# Side-chain swaps in an antibody Fv against a phage head closure protein

The target, phage head closure protein: MSVGDPIVIERSEDGIDWQPWMTLHCLNVNKTRSTEYVEAGGEQNASYVTFRVRWNRRLPEVEADTTRHRIVWRGRVFDIRGYDDYQYQHRKVDLAGVSYG

The starting Fv, numbered sequentially along each chain: VH: DVQLQESGPSLVKPSQTLSLTCSVTGDSDNDNGVSWIRKFPGNRLEYMGYVFYNGTTNYNPSLKSRISITRDTSKNQYYLDLNSVTTEDTATYYCANLFGYYWGQGTLVTVSA VL: DIVLTQSPATLSVTPGNSVSLSCRASQSVDDNLHWYQQKSHESPRLLIKAVSIRASGIPSRFSGSGSGTDFTLSINSVETEDFGMYFCQQYDILTNTFGGGTKLEIK

Predicted structure:
């Protein structure tokens, strides 16, 4: 269980220059087995990780503009492929990330 | 685990530039950057700024005109330059990893004529 | 700027008793708040991250709570090794600030 593991969300306006935007401490970090993802049509050799964080006032910007944000976790960059605020209750948010290497 | 150690002069004259080095060793997978923090006499802490792993910086607005934080990736060292110091800059200076999990031992810098 | 006000400035306690230390923010910082301990001649040590998550190796007698602008560090059954300074810190990508600190001392 990766309680309190830190992530940095980066933001870019041009897809090239990425700036630190917000630090979050995860409630949970859960790796999805790549075999399951390949069977559902996902790419082999990709890492799929779900980052569960507490909601905060800036996270709606990630949902609104997902491609301008990405996650750095343990020195690896993850593109954000999903955002789930659980019926917008503003308690926890799952950020689905993928890293190709 | 990460280990950080500050180094530099312990005495600096007013109007000079204070220059410190943070040497980082250990697990680099969690190394997203380094922060500089100082503790004034009287036990008050001030966050000075950080440099991110890609060289991007963010500075405390009160220091923005005279602070520079840089990184030498080949040496895994981080640098603090504070220009035009006064006696009010006398403090213990710490470097820490970006998240505040690991801190150096601190170095006391005295600014006096 | 976000101002963090810690109270009391000094808290005297007999070992074995429990205490609560307060940190109040001038505006909401969501859950972006850490607690640090600093003993004499030592560097700050992270105790509690993100309001309520104990850092690695921190005893269970330390706990954090709070919401909005009001945050509390609780120490259940203070031990002699716990005396020293305690600081709260808020963080984001724009600025980071520390509270003024609470000195925990033996009564």
């Amino acid at each position: 269980m990766s309680v309190g593991d830190p992530i940095v969300i980066e933001r870019s306006e041009d897809g090239i220059d990425w700036q630190p935007w917000m630090t979050l401490h995860c409630l949970n970090v859960n790796k999805t087995r790549s075999t399951e993802y390949v069977e559902a049509g996902g790419e082999q050799n990709a890492s799929y990780v779900t980052f569960r964080v507490r909601w905060n006032r800036r996270l709606p910007e990630v949902e609104a503009d997902t491609t301008r944000h990405r996650i750095v976790w343990r020195g690896r960059v993850f593109d954000i492929r999903g955002y789930d605020d659980y019926q917008y209750q503003h308690r926890k948010v799952d950020l689905a990330g993928v890293s190709y290497g | 685990d990460v280990q950080l150690q500050e180094s530099g002069p312990s005495l600096v004259k007013p109007s000079q530039t204070l220059s410190l080095t943070c040497s980082v060793t250990g697990d680099s997978d969690n190394d997203n950057g380094v922060s500089w923090i100082r503790k004034f006499p009287g036990n008050r802490l001030e966050y000075m700024g950080y440099v991110f792993y890609n060289g991007t910086t963010n500075y405390n607005p009160s220091l923005k005109s005279r602070i520079s934080i840089t990184r030498d990736t080949s040496k895994n060292q981080y640098y603090l330059d504070l220009n035009s110091v006064t006696t009010e800059d006398t403090a213990t200076y710490y470097c820490a990893n970006l998240f505040g999990y690991y801190w150096g031992q601190g170095t006391l810098v005295t600014v006096s004529a | 700027d976000i101002v963090l006000t810690q109270s009391p400035a000094t808290l005297s306690v007999t070992p074995g008793n429990s205490v609560s230390l307060s940190c109040r923010a001038s505006q909401s910082v969501d859950d972006n708040l850490h607690w640090y301990q600093q003993k004499s001649h030592e560097s700050p040590r992270l105790l509690i991250k993100a309001v309520s998550i104990r850092a690695s190796g921190i005893p269970s007698r330390f706990s954090g709570s709070g919401s909005g602008t009001d945050f509390t560090l609780s120490i259940n059954s203070v031990e002699t090794e716990d005396f020293g300074m305690y600081f709260c810190q808020q963080y984001d990508i724009l600025t980071n600030t520390f509270g003024g600190g609470t000195k925990l001392e033996i009564k």

Every structure and binding effect described here is predicted by computation, not measured.

## Heavy D29->Y and light A50->Y

Heavy D29, in CDR-H1, shares a backbone hydrogen bond with target G75. Light A50, in CDR-L2, rests against target H25, and its backbone bonds to target R54.

The pair is predicted to be neutral, so the starting Fv remains the working design. Light Y50 keeps alanine's contacts and adds target P6, while heavy Y29 only grazes the target. Hydrogen bonds from heavy N54 and T56 disappear, so gains and losses may cancel.

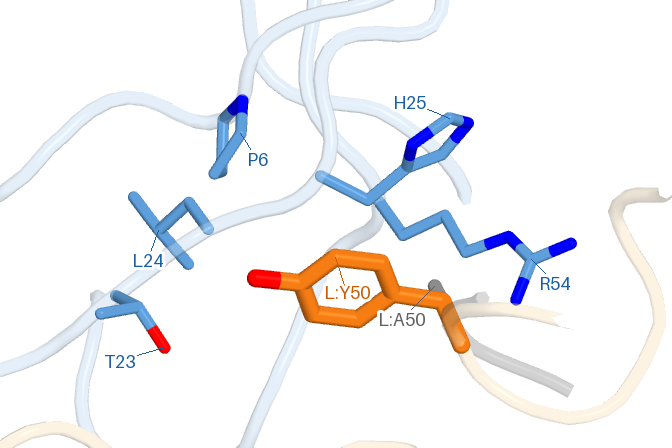
Light A50->Y near target P6, H25 and R54, with the old side chain gray, the new one orange and target residues blue. The close-ups each come from a single predicted structure, whose polar contacts are dashed; the description keeps to bonds found in a majority of the models.

## Heavy T56->L and light K49->N

Heavy T56, in CDR-H2, hydrogen-bonds to target Q19 and lies against Q19 and P20. Light K49, a framework residue, bonds to the backbone of target G4 and leans on G4 and H25.

This variant is far inferior by the score and is dropped. It yields no reliable pose, so its contacts are unknown. Asparagine lacks lysine's reach and charge, and leucine lacks threonine's hydroxyl, so either could be responsible.

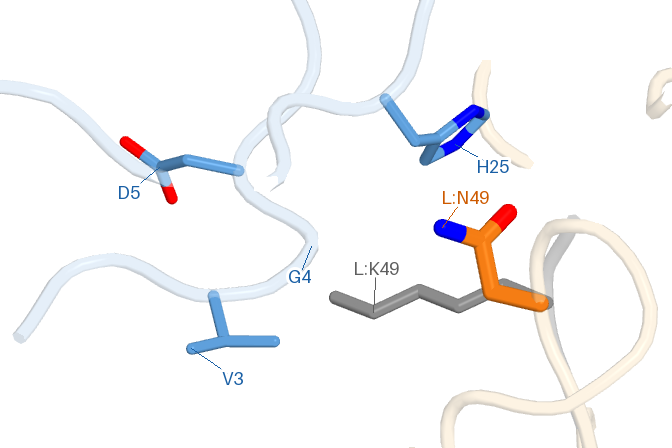
Light K49->N laid onto the earlier pose, near target G4 and H25.

## Heavy Y101->T and light A50->S

Heavy Y101, in CDR-H3, touches target P6 and hydrogen-bonds to target H25 and the G4 backbone. Light A50 sits against target H25 and R54.

The predicted effect is negligible, and neither swap is kept. Heavy T101 has no lasting contact, while light S50 adds a hydrogen bond to target R54. Either that bond compensates, or the tyrosine contributes less than its contacts suggest.

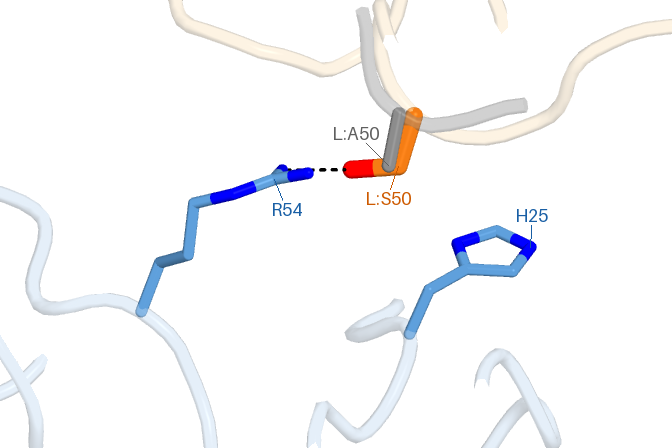
Light A50->S beside target H25 and R54.

## Heavy D29->Y and light S52->D

Heavy D29 meets target G75 through its backbone. Light S52, in CDR-L2, hydrogen-bonds to target R54.

Together these swaps are predicted to strengthen binding, and both enter the working design. Light D52 forms a salt bridge with target R54, while heavy Y29 just brushes target R74 and G75. Pairing a carboxylate with arginine is a plausible source of the gain, especially as heavy Y29 appeared earlier in a neutral variant, but neither swap is tested alone.

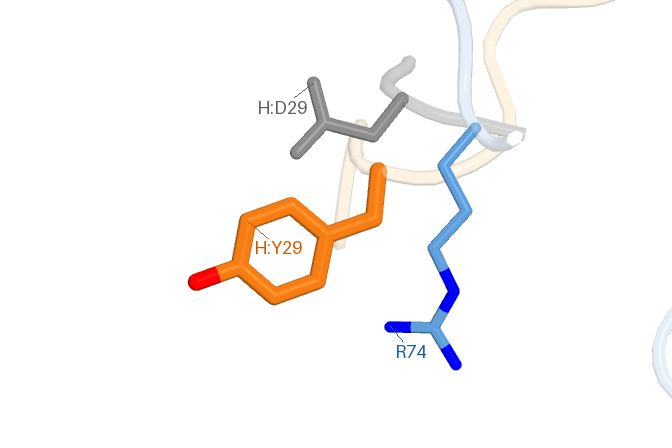
Heavy D29->Y next to target R74.

## Heavy Y101->F and light D52->L

Heavy Y101 lies against target P6 and H25, with hydrogen bonds to H25 and the G4 backbone. Light D52 pairs with target R54.

The variant scores about level with the working design, which stands. Heavy F101 makes no steady contact, and light L52 trades the salt bridge for packing against target R54. The bridge therefore seems dispensable, perhaps because arginine's long side chain also offers a surface for leucine.

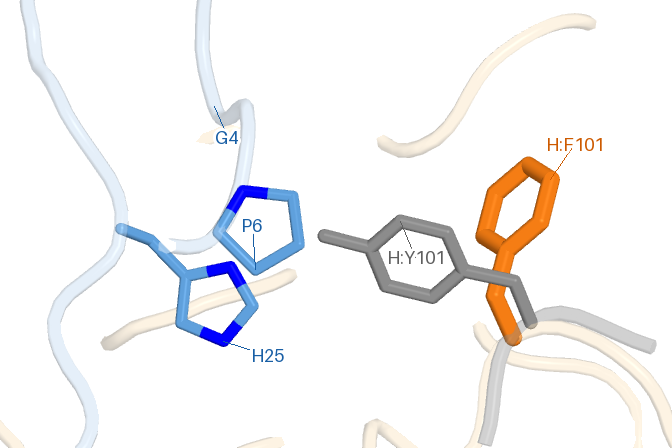
Heavy Y101->F near target G4, P6 and H25.

## Heavy F99->I and light D31->G

Heavy F99, in CDR-H3, covers target P6, V8 and T23. Light D31, in CDR-L1, forms a salt bridge with target R54.

The predicted effect is strongly negative, and the variant is discarded. No dependable pose emerges. Isoleucine may cover this largely nonpolar patch less well than a flat ring, and glycine removes a charge while loosening the loop. Their separate costs are unknown.

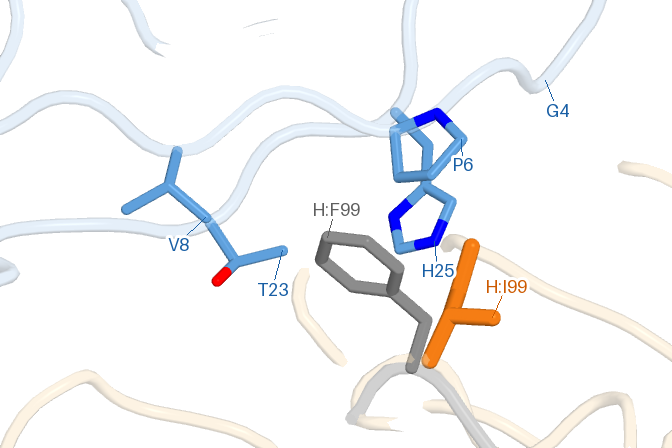
Heavy F99->I laid onto the earlier pose, near target P6, V8 and T23.

## Heavy F52->M and light Y91->T

Heavy F52, in CDR-H2, sits against target V8, E10 and P20. Light Y91, in CDR-L3, touches target T23 and H25 and hydrogen-bonds to the latter.

These swaps are predicted to weaken binding greatly and are not kept. Heavy M52 retains target V8 and P20 but loses E10, and light T91 falls out of steady contact. Other contacts with target W18 and H25 also vanish. Removing two rings probably loosens the fit on both chains.

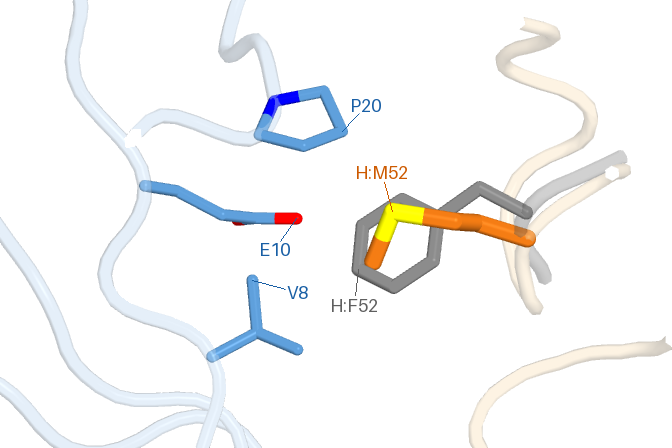
Heavy F52->M against target V8, E10 and P20.

## Heavy Y101->E and light T95->S

Heavy Y101 still contacts target G4, P6 and H25. Light T95, in CDR-L3, has no regular partner on the target.

This variant is superior by the score and becomes the working design. Heavy E101 only skims target P6, light S95 still makes no steady contact, and light Y91 loses its hydrogen bond to target H25. The contacts do not explain the gain, though all three replacements suggest that heavy 101 does not need tyrosine.

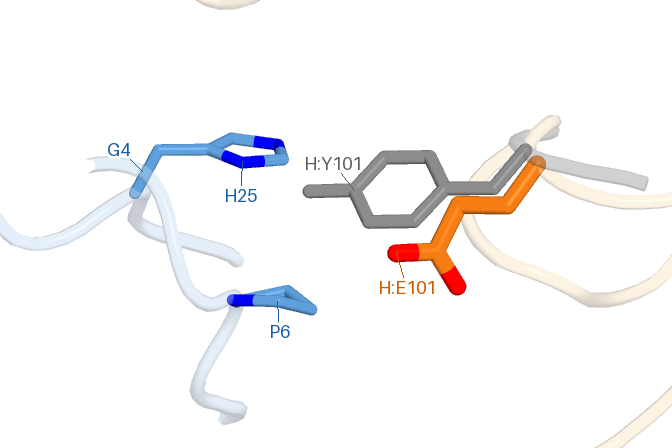
Heavy Y101->E near target G4, P6 and H25.

## Heavy F52->L and light I93->Y

Heavy F52 spans target V8, E10 and P20. Light I93, in CDR-L3, nestles against target W21 and M22.

The pair is predicted to be highly deleterious and is set aside. The Fv adopts another pose, with heavy L52 on target L27 and light Y93 on target H25 and R54, bonding to the R54 backbone. Losing one ring or crowding in another may spoil the original fit.

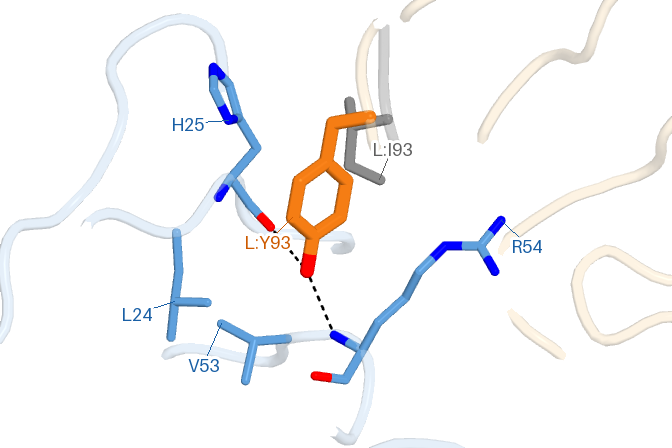
Light I93->Y near target H25 and R54, with the old binder laid onto the new pose.

## Heavy Y53->D and light K49->R

Heavy Y53, in CDR-H2, both touches and hydrogen-bonds to target E10. Light K49 lies along target G4 and H25.

By the score the result is much inferior, so the working design holds. The pose changes: heavy D53 has no stable contact, and light R49 bonds to the backbone of target Q89 and H90. Aspartate would likely repel target E10, and arginine, though still positive, may be too bulky for lysine's place.

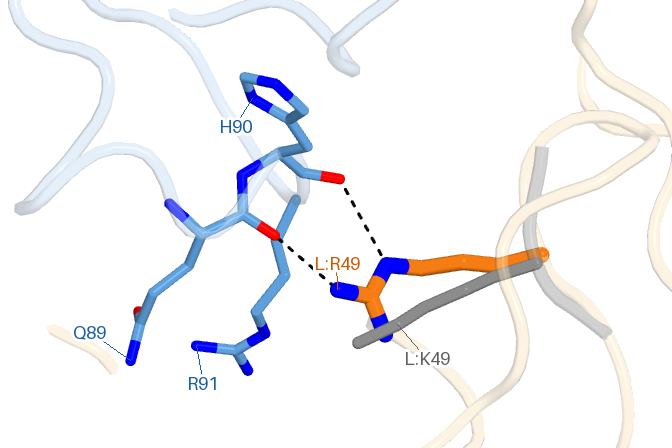
Light K49->R near target Q89, H90 and R91, with the old binder laid onto the new pose.

## Heavy F52->Y and light V51->I

Heavy F52 rests on target V8, E10 and P20. Light V51, in CDR-L2, makes only glancing contact with target R54.

The predicted effect is positive, and both swaps are carried forward. Heavy Y52 preserves the ring's packing and adds a hydrogen bond to target E10. Light I51 remains marginal, and light H34 and Y91 stop packing against target H25. The added hydroxyl is the likelier contributor, although this pairing cannot establish that.

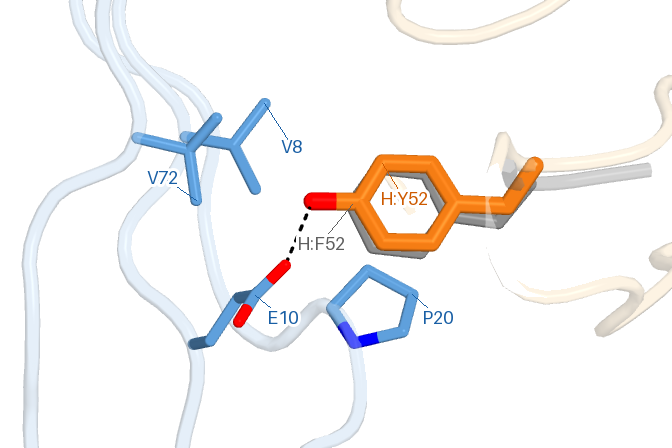
Heavy F52->Y among target V8, E10, P20 and V72.

## Light D31->Y and light K49->H

Light D31 lies against target R54 in a salt bridge. Light K49 touches target G4 and H25 and bonds to the G4 backbone.

The swaps are predicted to weaken binding sharply, and neither is retained. In an altered pose, light Y31 meets target M22, N56 and R58, while light H49 grazes target R54, W55 and H90. Losing the salt bridge, the lysine or both may unseat the light chain.

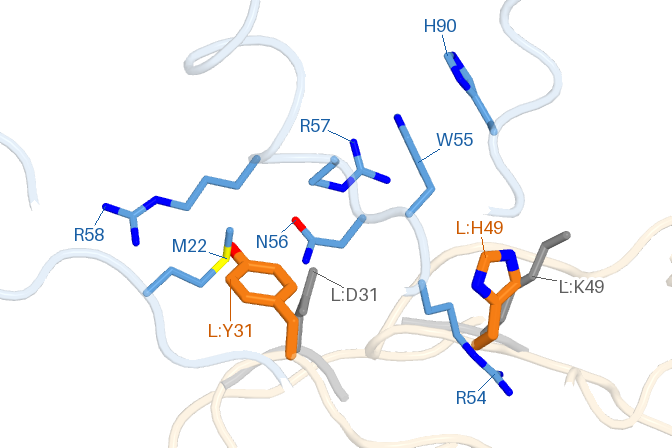
Light K49->H and D31->Y near target M22, R54, N56, R58 and H90, with the old binder laid onto the new pose.

## Heavy N32->G and light N32->L

Heavy N32, in CDR-H1, lightly touches target V8 and V72. Light N32, in CDR-L1, just reaches target T23.

The combination is predicted to be neutral and is not adopted. Heavy G32 has no steady contact. Light L32 settles against target T23, and light D92 and I93 gain hydrogen bonds to that residue. Meanwhile light K49 loses its target G4 bond and H25 packing, which may offset those gains.

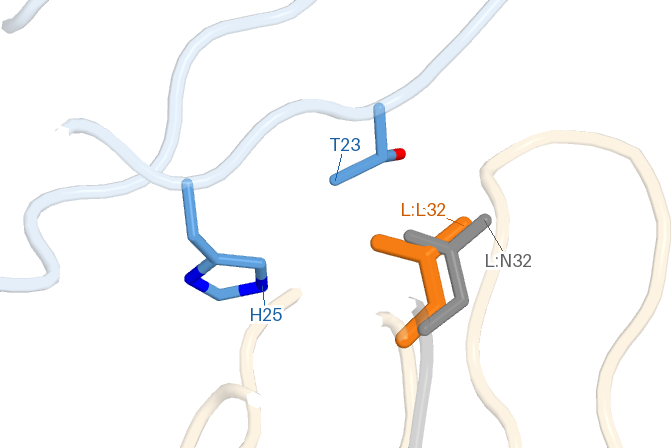
Light N32->L beside target T23 and H25.

## Heavy T56->I and light N32->L

Heavy T56 hydrogen-bonds to target Q19 and touches P20. Light N32 sits at the edge of target T23.

The score shows little difference, leaving the working design unchanged. Heavy I56 packs against target Q19 and P20 without the hydrogen bond. Light L32 again meets target T23, with similar shifts around it. Tolerance of isoleucine hints that light K49->N, more than heavy T56->L, drove their earlier predicted loss.

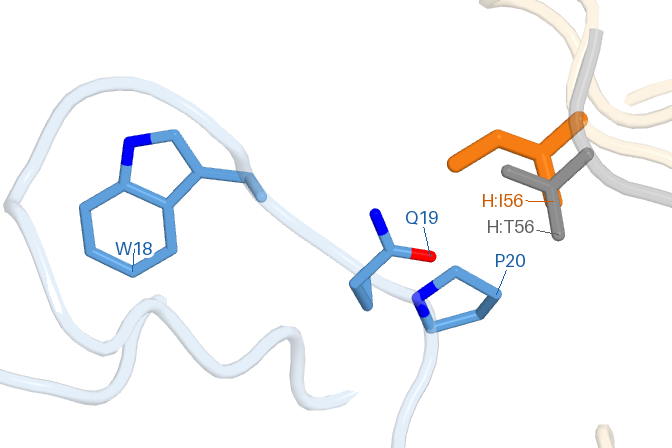
Heavy T56->I near target W18, Q19 and P20.

## Heavy Y52->T and light D30->N

Heavy Y52 covers target V8, E10 and P20 and hydrogen-bonds to E10. Light D30, in CDR-L1, touches target N56.

A large negative effect is predicted, and the variant is rejected. The pose shifts, putting heavy T52 on target L27 and light N30 faintly against target R58. Threonine's hydroxyl probably cannot make up for the missing ring, though the lost light-chain charge may also matter.

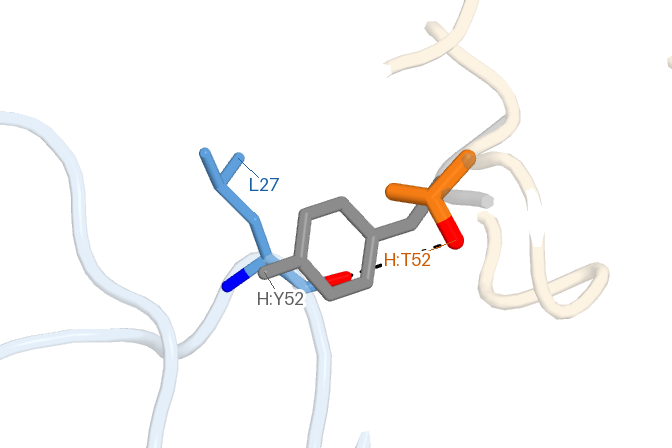
Heavy Y52->T near target L27, with the old binder laid onto the new pose.

## What the target wants from a binder

The best design carries heavy D29->Y, F52->Y and Y101->E with light V51->I, S52->D and T95->S. It is far superior to the start by the score, and its interface is confidently predicted.

Its sequence: VH: DVQLQESGPSLVKPSQTLSLTCSVTGDSYNDNGVSWIRKFPGNRLEYMGYVYYNGTTNYNPSLKSRISITRDTSKNQYYLDLNSVTTEDTATYYCANLFGEYWGQGTLVTVSA VL: DIVLTQSPATLSVTPGNSVSLSCRASQSVDDNLHWYQQKSHESPRLLIKAIDIRASGIPSRFSGSGSGTDFTLSINSVETEDFGMYFCQQYDILSNTFGGGTKLEIK

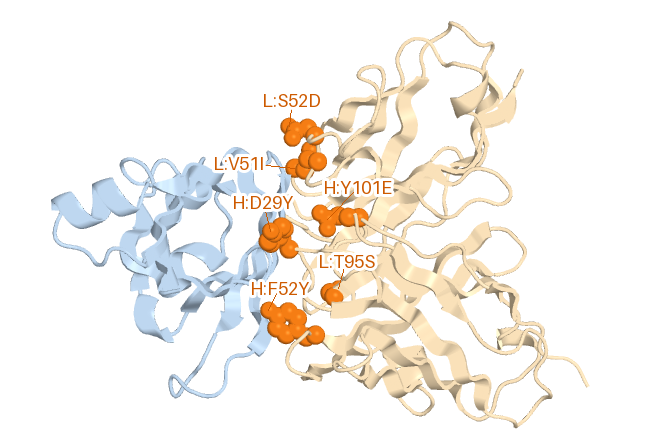
The whole final complex, with the target pale blue, the binder pale orange and side chains that differ from the start as orange spheres.

Because the swaps come in pairs, preferences at single positions are inferences. The predictions favor aromatic rings over the target's P6, V8, P20 and T23 surface, supplied by heavy F99 and Y52. Heavy Y52 and Y53 also offer hydroxyls to target E10, and light I93 provides compact hydrophobic packing on target P20, W21 and M22.

Acidic side chains suit the target's arginines: light D31 and D52 pair with R54, and light D92 with R58, although light 52 also accepts leucine. Lysine is favored at light 49, beside target G4 and H25. Every variant replacing it fares far worse, yet its hydrogen bond can lapse without a predicted penalty. Heavy 56 and 101 and light 32 and 50 appear more permissive.

The predictions argue against removing the rings at heavy 52 and 99 or light 91, placing an acid beside target E10, enlarging light I93, or replacing light D31 or K49.